# Interface edits in a minibinder against RuvC

The target is the crossover junction endodeoxyribonuclease RuvC from a Saprospiraceae bacterium.

Target sequence: MAKIQEKYKILGIDPGTNILGYAIMEVDGSQLKIVTFGVIKLKNEKDHQTKLKEIFLQLQEIVETYQPKHLAIEAPFYAKNPQSLLKLGRAQGVAIAAGITMGLDITEYMPKKIKMSVTGNGNASKEQVSSMLEQLLKVKITTEYLDATDALAVAYCHYNQGLGVALGGKKYNDWSSFITKNKERVSGGTK

Starting binder sequence: SEEEERERRYREAVKRIGEYTIDAFSSLEREYAEEEDPELIAKKLSELTDRIIRVINELLAEAQ

Folding the sequences together gives this model.
């Protein structure tokens, strides 16, 4: 086995309006295992700006604790309800900003792609997704953690896509990685 | 140590980035609070996110 840098962690995030789902998975060669997963209830329902602060601070703490290399996040799906899209999109935007700030490589995935990657069915139910993740990852997702299922799913999706499938999603990189990667190879680095 | 000083500058940059980002999305929310076109909202969210990332990268580079 390589002695350095082949082992890395993926952080999956599902930043909802009132609950932040998260999952940390470790990739070790061809093996994938869960390090942790959970939910964080956002404290202040009265103050929207405070909810966004909480998302940023909680992500900072998670990243400092677990030191992931990659952030996988579900794209806000294209809903015809503009206020729902606004709420989900800003939560996702703050999560992406935190990830970039903390030096993570970020990839967005569409919900149907995530479900397809986990179950083979883009319209799978949450229960079908959690059941398949339990089999694939050899863990139990109890009822209290069903809200973390989407974070687990997007982290798994990222692992599965990284095994040699070109990532067609939208990517965000940190500044240091971007400069190094693009100095001599600029043609593809600023997309 | 030099590493401790770099970490301090980084932590200060992170704090400022957090404040900037949260203010920017809060302002977007206020500006588009009554907007009913979800395609316009999605476009503005994407544009703001991309701009914030560029600003974040500039601020982090300055902290080094």
């Amino acid at each position: 086995m390589a002695k350095i840098q082949e082992k890395y962690k993926i952080l999956g995030i599902d930043p909802g309006t009132n609950i932040l789902g998260y999952a940390i998975m470790e990739v070790d060669g061809s093996q994938l295992k869960i390090v942790t997963f959970g939910v964080i209830k956002l404290k202040n329902e009265k103050d929207h700006q405070t909810k966004l602060k909480e998302i940023f601070l909680q992500l900072q703490e998670i990243v400092e604790t677990y030191q992931p290399k990659h952030l996988a996040i579900e794209a806000p799906f294209y809903a015809k309800n503009p206020q729902s899209l606004l709420k989900l999109g800003r939560a996702q935007g703050v999560a992406i900003a935190a990830g970039i700030t903390m030096g993570l490589d970020i990839t967005e995935y569409m919900p149907k792609k995530i479900k397809m990657s986990v179950t083979g069915n883009g319209n799978a139910s949450k229960e079908q997704v959690s059941s398949m993740l339990e089999q694939l990852l050899k863990v139990k997702i109890t009822t209290e953690y069903l809200d973390a299922t989407d974070a687990l799913a997007v982290a798994y999706c990222h692992y599965n896509q990284g095994l040699g499938v070109a990532l067609g999603g939208k990517k965000y990189n940190d500044w240091s990685s971007f400069i190094t990667k693009n100095k001599e190879r600029v043609s593809g680095g600023t997309k | 140590s030099e590493e401790e000083e770099r970490e301090r500058r980084y932590r200060e940059a992170v704090k400022r980035i957090g404040e900037y980002t949260i203010d920017a999305f809060s302002s977007l929310e206020r500006e588009y609070a009554e907007e009913e076109d979800p395609e316009l909202i999605a476009k503005k969210l994407s544009e703001l996110t991309d701009r914030i990332i560029r600003v974040i990268n500039e601020l982090l580079a300055e902290a080094q």

All structures and binding outcomes here are computed predictions, untested by experiment.

## Round 1: Pro38 to Gln

The Pro38 to Gln variant far outperforms the starting design in predicted binding and becomes the parent, the design on which further edits are made. Proline, in the binder's second helix, only grazes target Tyr78, Pro82 and Leu85. Glutamine packs against all three and hydrogen-bonds to the backbone of target Ala79. The gain may owe as much to fuller packing, or to removing proline's backbone constraint, as to that bond.

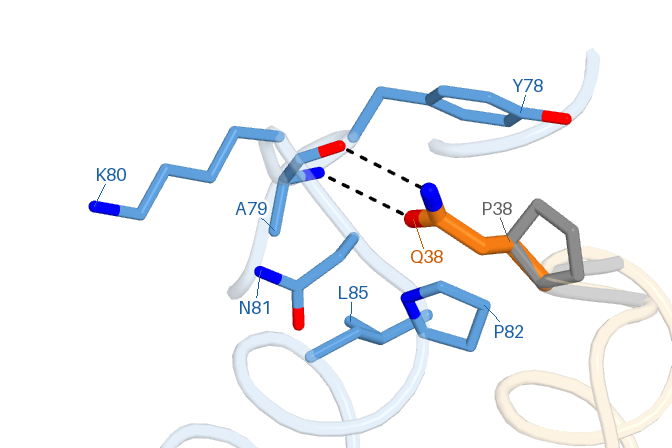
Pro38 to Gln beside target Tyr78, Ala79, Pro82 and Leu85, with the old binder laid onto the new pose, the old side chain gray, the new one orange and target residues blue. Here and below, any dashes link polar atoms that lie close in one sampled model; the text follows the consensus of the predictions, so the two can differ.

## Round 2: Ile52 to Val

Ile52 to Val is a predicted gain for binding and is carried forward. Both side chains make only marginal contact from the second helix to target Ala97. Valine keeps the branched, nonpolar character with one carbon fewer, but the contacts do not explain its advantage.

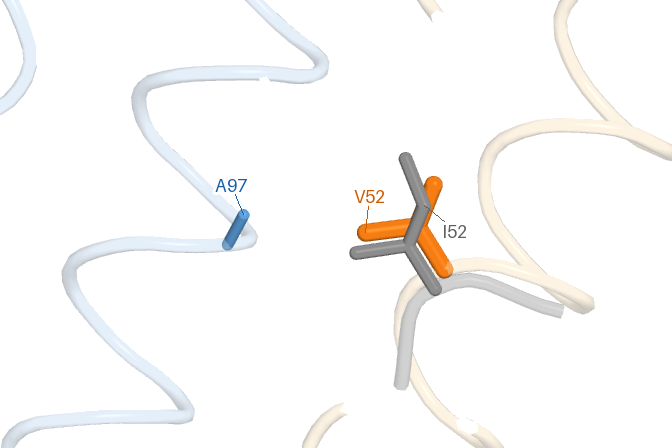
Ile52 to Val beside target Ala97.

## Round 3: Ala33 to Gln and Glu34 to Lys

With Ala33 to Gln and Glu34 to Lys, the binder is expected to track the parent closely, and neither edit is kept. Loop residue 33 hydrogen-bonds to target Gln83 through its backbone, which glutamine supplies just as alanine does. Its neighbor only brushes Gln83 with either charge. Elsewhere, binder Asn57 gains packing against target Trp175, while binder Glu39 loses a salt bridge to target Lys183.

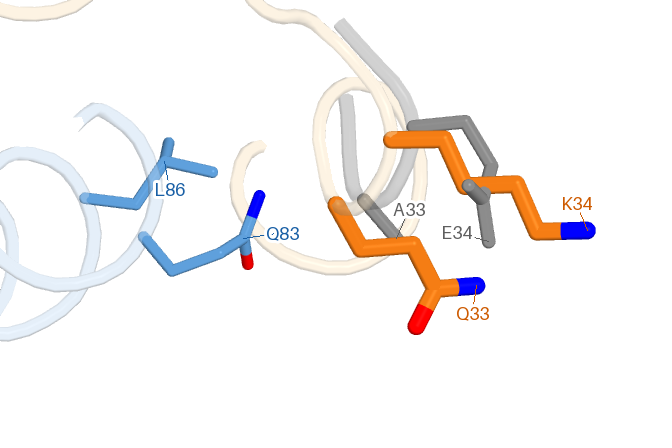
Ala33 to Gln and Glu34 to Lys, with target Gln83 and Leu86.

## Round 4: Asp23 to Gln

The sequence containing Asp23 to Gln is predicted to bind with unchanged tightness, so the parent stands. Either residue at this first-helix position lies at the fringe of target Gln49, suggesting that the negative charge contributes little.

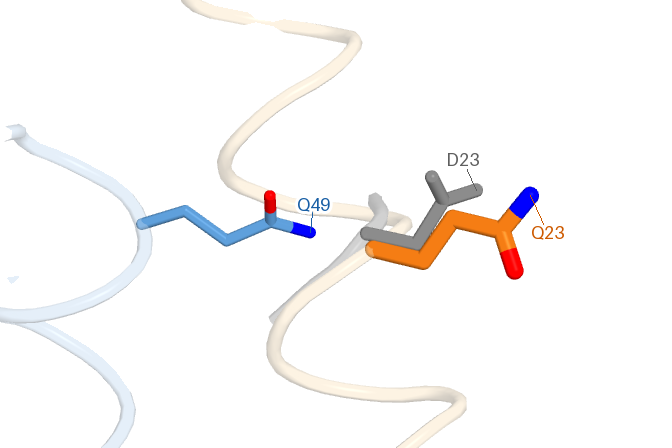
Asp23 to Gln beside target Gln49.

## Round 5: Ile56 to Ala

The Ile56 to Ala variant parallels the parent in modelled binding and is set aside. Isoleucine in the second helix rests against target Ala97 and Thr101, whereas alanine scarcely reaches target Ile100. Binder Val14, Ile53 and Leu60 gain packing against target Phe56, Ile96 and Ile100, respectively, while binder Ile17, Phe25 and Glu39 lose contacts. This redistribution may compensate for the smaller side chain.

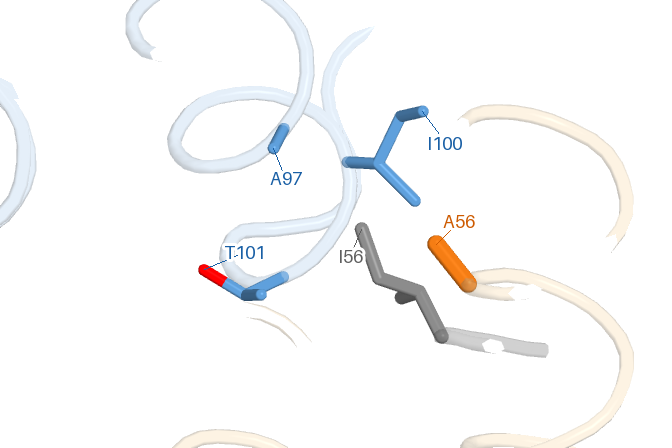
Ile56 to Ala, with target Ala97, Ile100 and Thr101.

## Round 6: Gln38 to Val and Ser46 to Lys

Together, Gln38 to Val and Ser46 to Lys make little difference to predicted binding, and the parent is retained. Valine packs against target Tyr78 and Pro82 but cannot form glutamine's hydrogen bond to target Ala79. Farther along the second helix, lysine gives up serine's faint contact with target Asp174, Trp175 and Ser176. Unless the edits offset each other, the hydrogen bond appears dispensable.

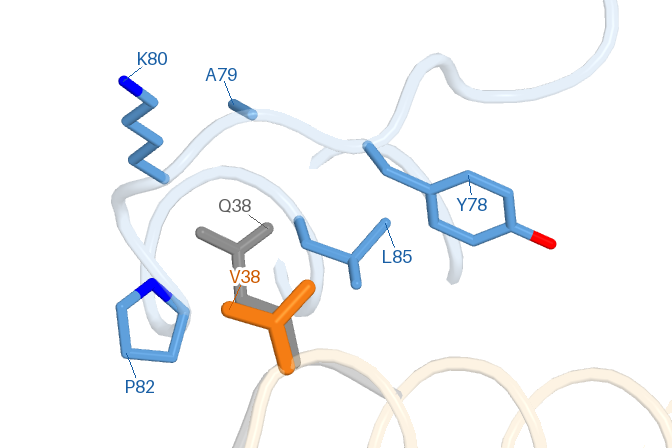
Gln38 to Val near target Tyr78, Ala79, Pro82 and Leu85, with the old binder laid onto the new pose.

## Round 7: Ile53 to Phe and Ile56 to Phe

With Ile53 to Phe and Ile56 to Phe, the binder is expected to fall far below the parent, and the pair is dropped. Binder residue 53 keeps target Tyr172 and adds Ile100, while binder residue 56 leaves target Ala97 and Thr101 for the same Ile100. The pose shifts, and contacts with target His48, Phe56 and Gln83 are lost. Two rigid rings probably crowd the second helix's binding face, though their effects cannot be separated.

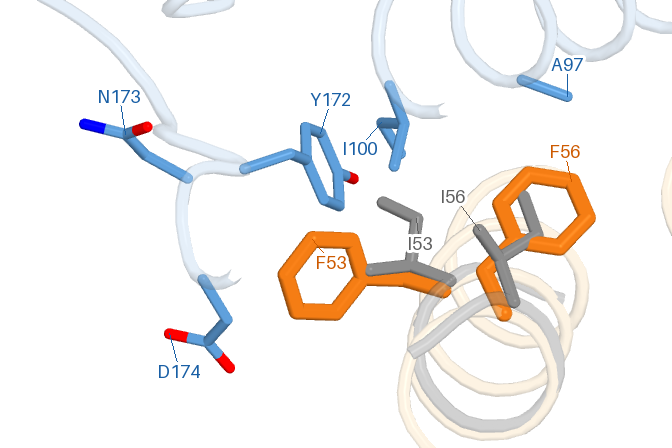
Ile53 to Phe and Ile56 to Phe near target Ala97, Ile100 and Tyr172, with the old binder laid onto the new pose.

## Round 8: Glu34 to Arg and Ile56 to Phe

The sequence containing Glu34 to Arg and Ile56 to Phe is predicted to bind far more loosely than the parent and is discarded. Arginine in the loop, like glutamate, only skims target Gln83. The new ring lies against target Ile100 and Thr101, and binder Ile17, Phe25 and Glu29 lose their packing with target Phe56, Val94 and His48. Since round 3 tolerates a positive charge at binder position 34, the ring is the likelier cause.

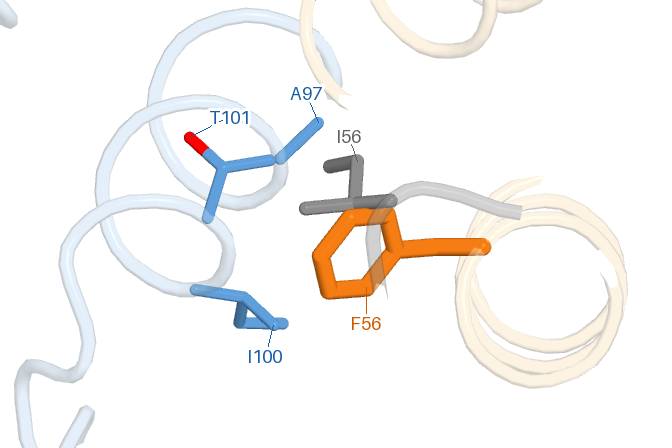
Ile56 to Phe, with target Ala97, Ile100 and Thr101.

## Round 9: Glu35 to Thr

The Glu35 to Thr variant matches the parent in computed binding and is not adopted. The backbone hydrogen bond from this loop residue to target Gln83 gives way to light contact with target Pro82 and Gln83. Binder Glu29 and Glu39 also lose contacts with target His48 and Lys183, so none of these interactions seems essential.

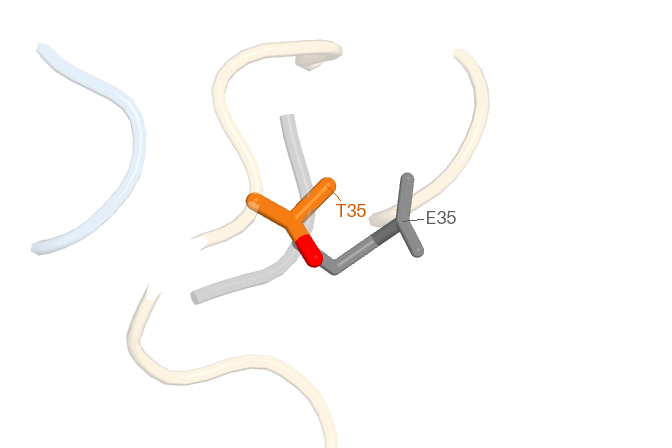
Glu35 to Thr, with no target residue near enough to be drawn.

## Round 10: Ile53 to Val

Ile53 to Val is neutral for predicted binding, leaving the parent in place. Valine preserves the packing against target Tyr172 and also meets target Ile100. Both side chains branch at the beta carbon, and that shared compact shape may be what suits this hydrophobic patch.

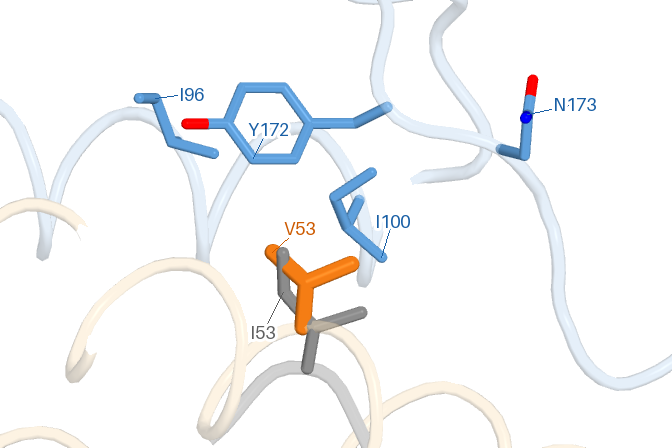
Ile53 to Val, with target Ile96, Ile100 and Tyr172.

## Round 11: Arg30 to Thr and Glu36 to Met

With Arg30 to Thr and Glu36 to Met, predicted binding stays close to that of the parent, which is retained. Position 30 in the binder's first helix has no lasting target contact before or after, and loop position 36 stays at the edge of target Pro82. Such peripheral sites plausibly have little influence, even though binder Glu35 loses its backbone bond to target Gln83.

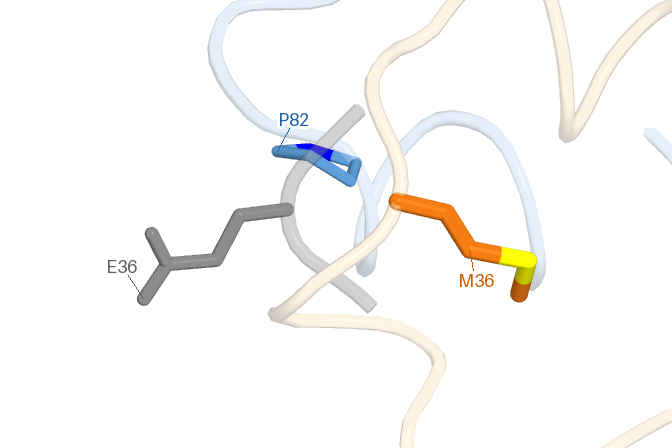
Glu36 to Met beside target Pro82.

## Round 12: Ala33 to Lys

The sequence containing Ala33 to Lys is modelled to bind about as tightly as the parent and is not kept. The hydrogen bond to target Gln83 persists, although binder Glu29 loses its packing against target His48. As in round 3, a bond made by the backbone appears indifferent to the side chain.

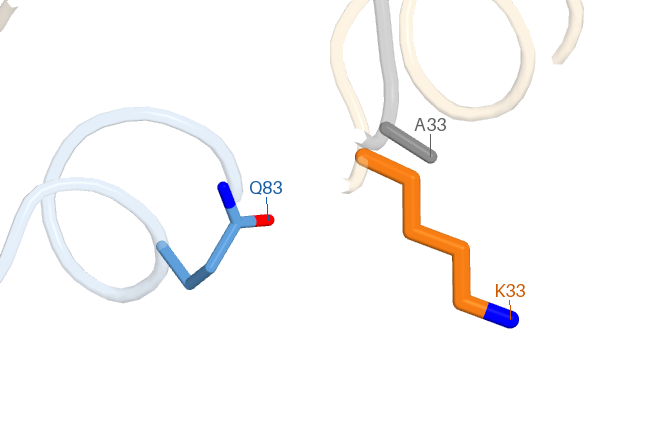
Ala33 to Lys beside target Gln83.

## Round 13: Gln38 to Leu and Ile53 to Leu

The variant with Gln38 to Leu and Ile53 to Leu greatly underperforms the parent in predicted binding and is dropped. Binder Leu38 still meets target Pro82 and Leu85 and adds Val186, but lacks the bond to Ala79. Binder Leu53 adds target Ile96 and Ile100 to its contact with Tyr172. These contacts do not explain so large a loss, since round 6 tolerates losing the same bond. Leucine's shape may fit poorly at either site.

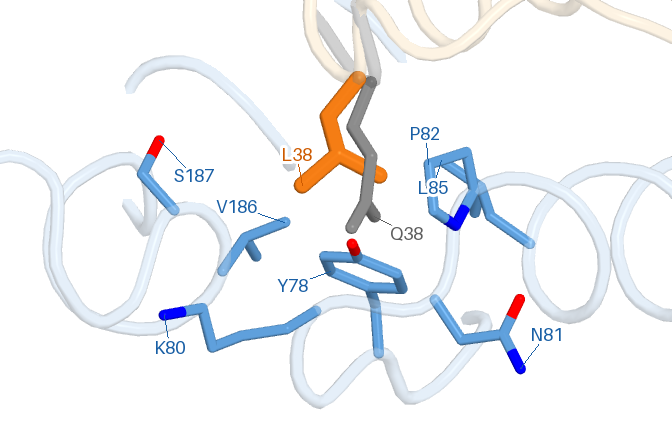
Gln38 to Leu, with target Tyr78, Pro82, Leu85 and Val186.

## Round 14: Glu39 to Gln

Glu39 to Gln has no appreciable effect on predicted binding, and the parent stands. Glutamate in the second helix packs against target Lys183 and forms a salt bridge with it, whereas neutral glutamine finds no regular partner. The bridge seems to be worth little, as is common when water competes for charged groups.

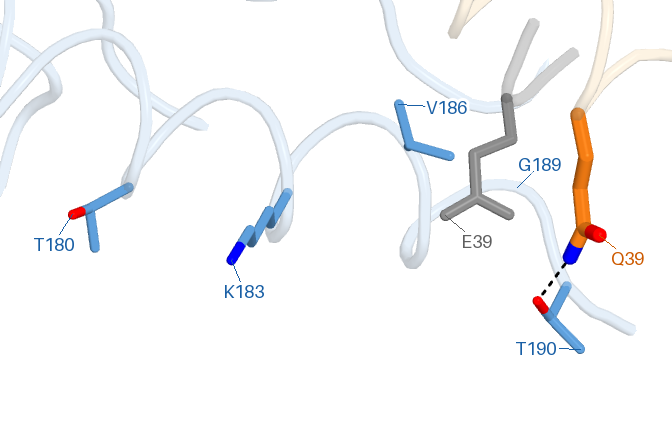
Glu39 to Gln, with target Thr180, Lys183 and Val186.

## Round 15: Val14 to Thr and Ile56 to Tyr

With Val14 to Thr and Ile56 to Tyr, the binder is expected to fare far worse than the parent, and both edits are discarded. In the parent, Val14 of the first helix and Ile56 both lie against target Thr101, with Ile56 also covering target Ala97. The variant cannot be placed reliably on the target, so its contacts are unknown. Aromatic crowding would agree with rounds 7 and 8, but threonine's added polarity may also contribute.

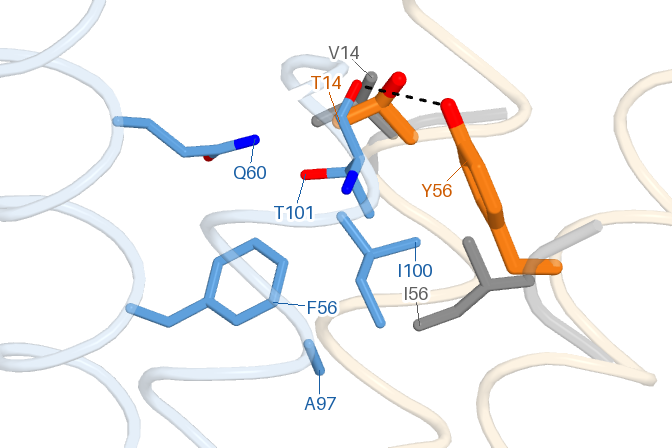
Val14 to Thr and Ile56 to Tyr, with target Phe56, Ala97, Ile100 and Thr101.

## Round 16: Gln38 to Met

The sequence containing Gln38 to Met has essentially the parent's predicted affinity and does not replace it. Methionine forgoes the hydrogen bond to target Ala79, keeps the packing against Pro82 and Leu85, and adds Lys80 and Asn81. A flexible side chain lying along this target loop can apparently do as well as one bonded to it.

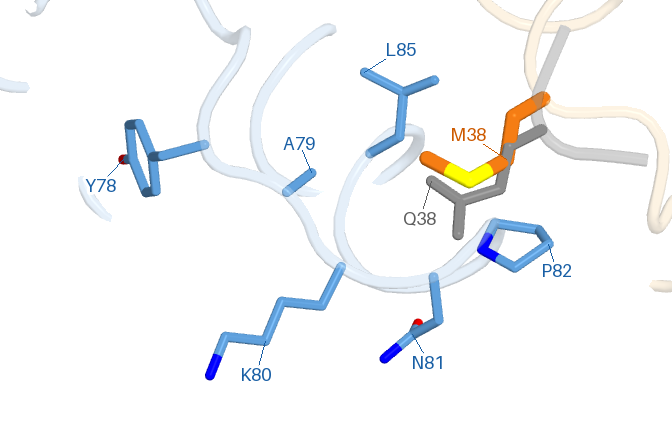
Gln38 to Met, with target Ala79, Lys80, Asn81, Pro82 and Leu85.

## Round 17: Asp23 to Ser and Phe25 to Leu

The variant with Asp23 to Ser and Phe25 to Leu underperforms the parent in computed binding and is set aside. Serine loses aspartate's slight contact with target Gln49. Leucine, also in the first helix, meets the same target Arg90, Gly93 and Val94 as phenylalanine. Elsewhere, binder Val14 gains a contact, while Ile17, Glu35 and Glu39 lose contacts. A broad ring may better cover the surface that glycine leaves open, although neither edit is tested alone.

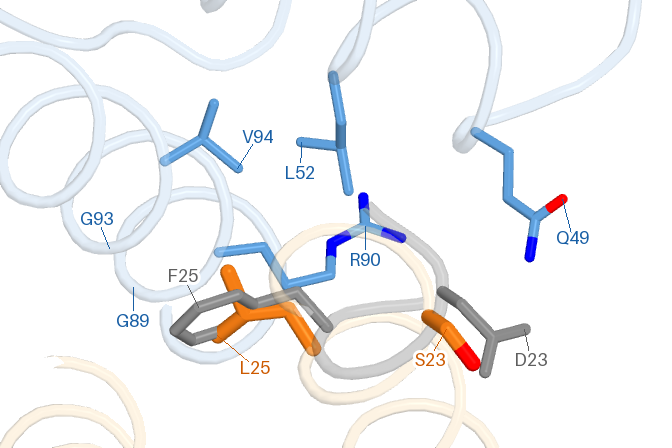
Asp23 to Ser and Phe25 to Leu, with target Gln49, Arg90, Gly93 and Val94.

## Round 18: Ile22 to Val and Ser26 to Leu

Ile22 to Val with Ser26 to Leu is a predicted gain over the parent, and both first-helix edits are kept. Valine retains target Gln49, Leu52 and Lys53 but releases Val94. One turn along, serine hardly reaches target Gln49 and Leu52, whereas leucine packs against both and His48. Binder Val14 gains packing as Ile17, Phe25 and Glu29 lose some. Leucine plausibly fills unused space while valine makes room, but the credit belongs to the pair.

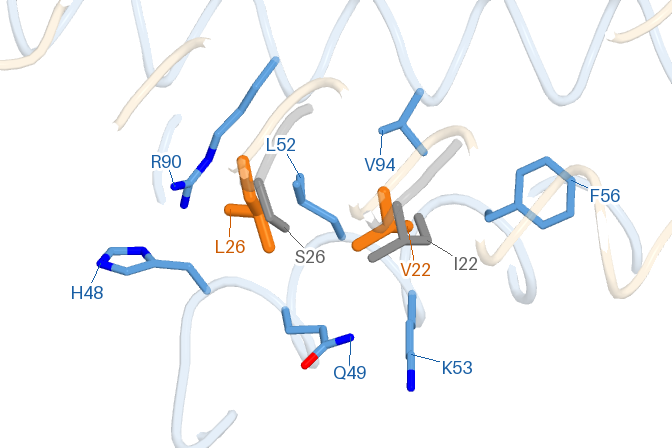
Ile22 to Val and Ser26 to Leu, with target His48, Gln49, Leu52, Lys53 and Val94.

## The resulting design and what the target favors

The best design combines Pro38 to Gln, Ile52 to Val, Ile22 to Val and Ser26 to Leu. It ranks far above the start in predicted binding, and its interface is modelled with confidence.

Final binder sequence: SEEEERERRYREAVKRIGEYTVDAFLSLEREYAEEEDQELIAKKLSELTDRVIRVINELLAEAQ

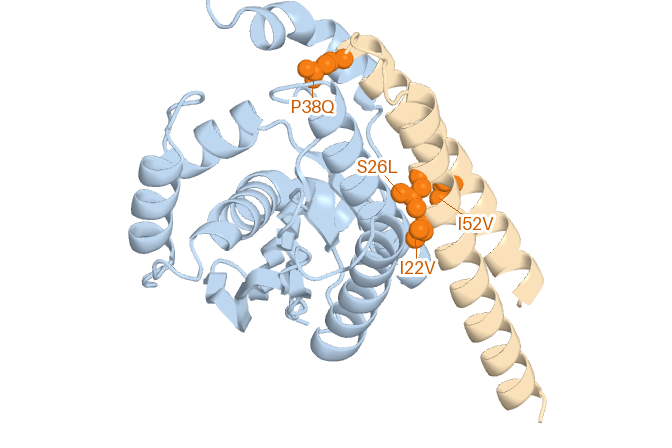
The whole final complex, with the target pale blue, the binder pale orange and side chains that differ from the start as orange spheres.

The predictions favor two helices presenting closely fitted, mostly nonpolar side chains. On the binder's first helix, Val14 and Ile17 meet target Phe56, Thr21 meets target Val94 and Ala97, and Glu29 forms a salt bridge with target Arg90. The preferred pairing against target Gln49 and Leu52 is a compact Val22 beside a larger Leu26, and the ring of binder Phe25 is probably best kept over target Gly93.

On the second helix, position 38 favors a side chain that packs around target Pro82: glutamine far surpasses proline, and methionine does about as well as glutamine. Binder Ile41 and Leu45 cover target Leu85, while Thr49, Ile53 and Ile56 face the patch formed by target Ile96, Ala97, Ile100 and Tyr172. Modest side chains are favored along this stretch of the binder, with valine at 52, isoleucine or valine at 53, and isoleucine or alanine at 56.

The loop edits and the removal of charge at binder positions 23 and 39 bring no predicted benefit. The predictions argue most strongly against combining leucines at binder positions 38 and 53, and against an aromatic residue at binder position 56, which accompanies a large loss in every pairing tried.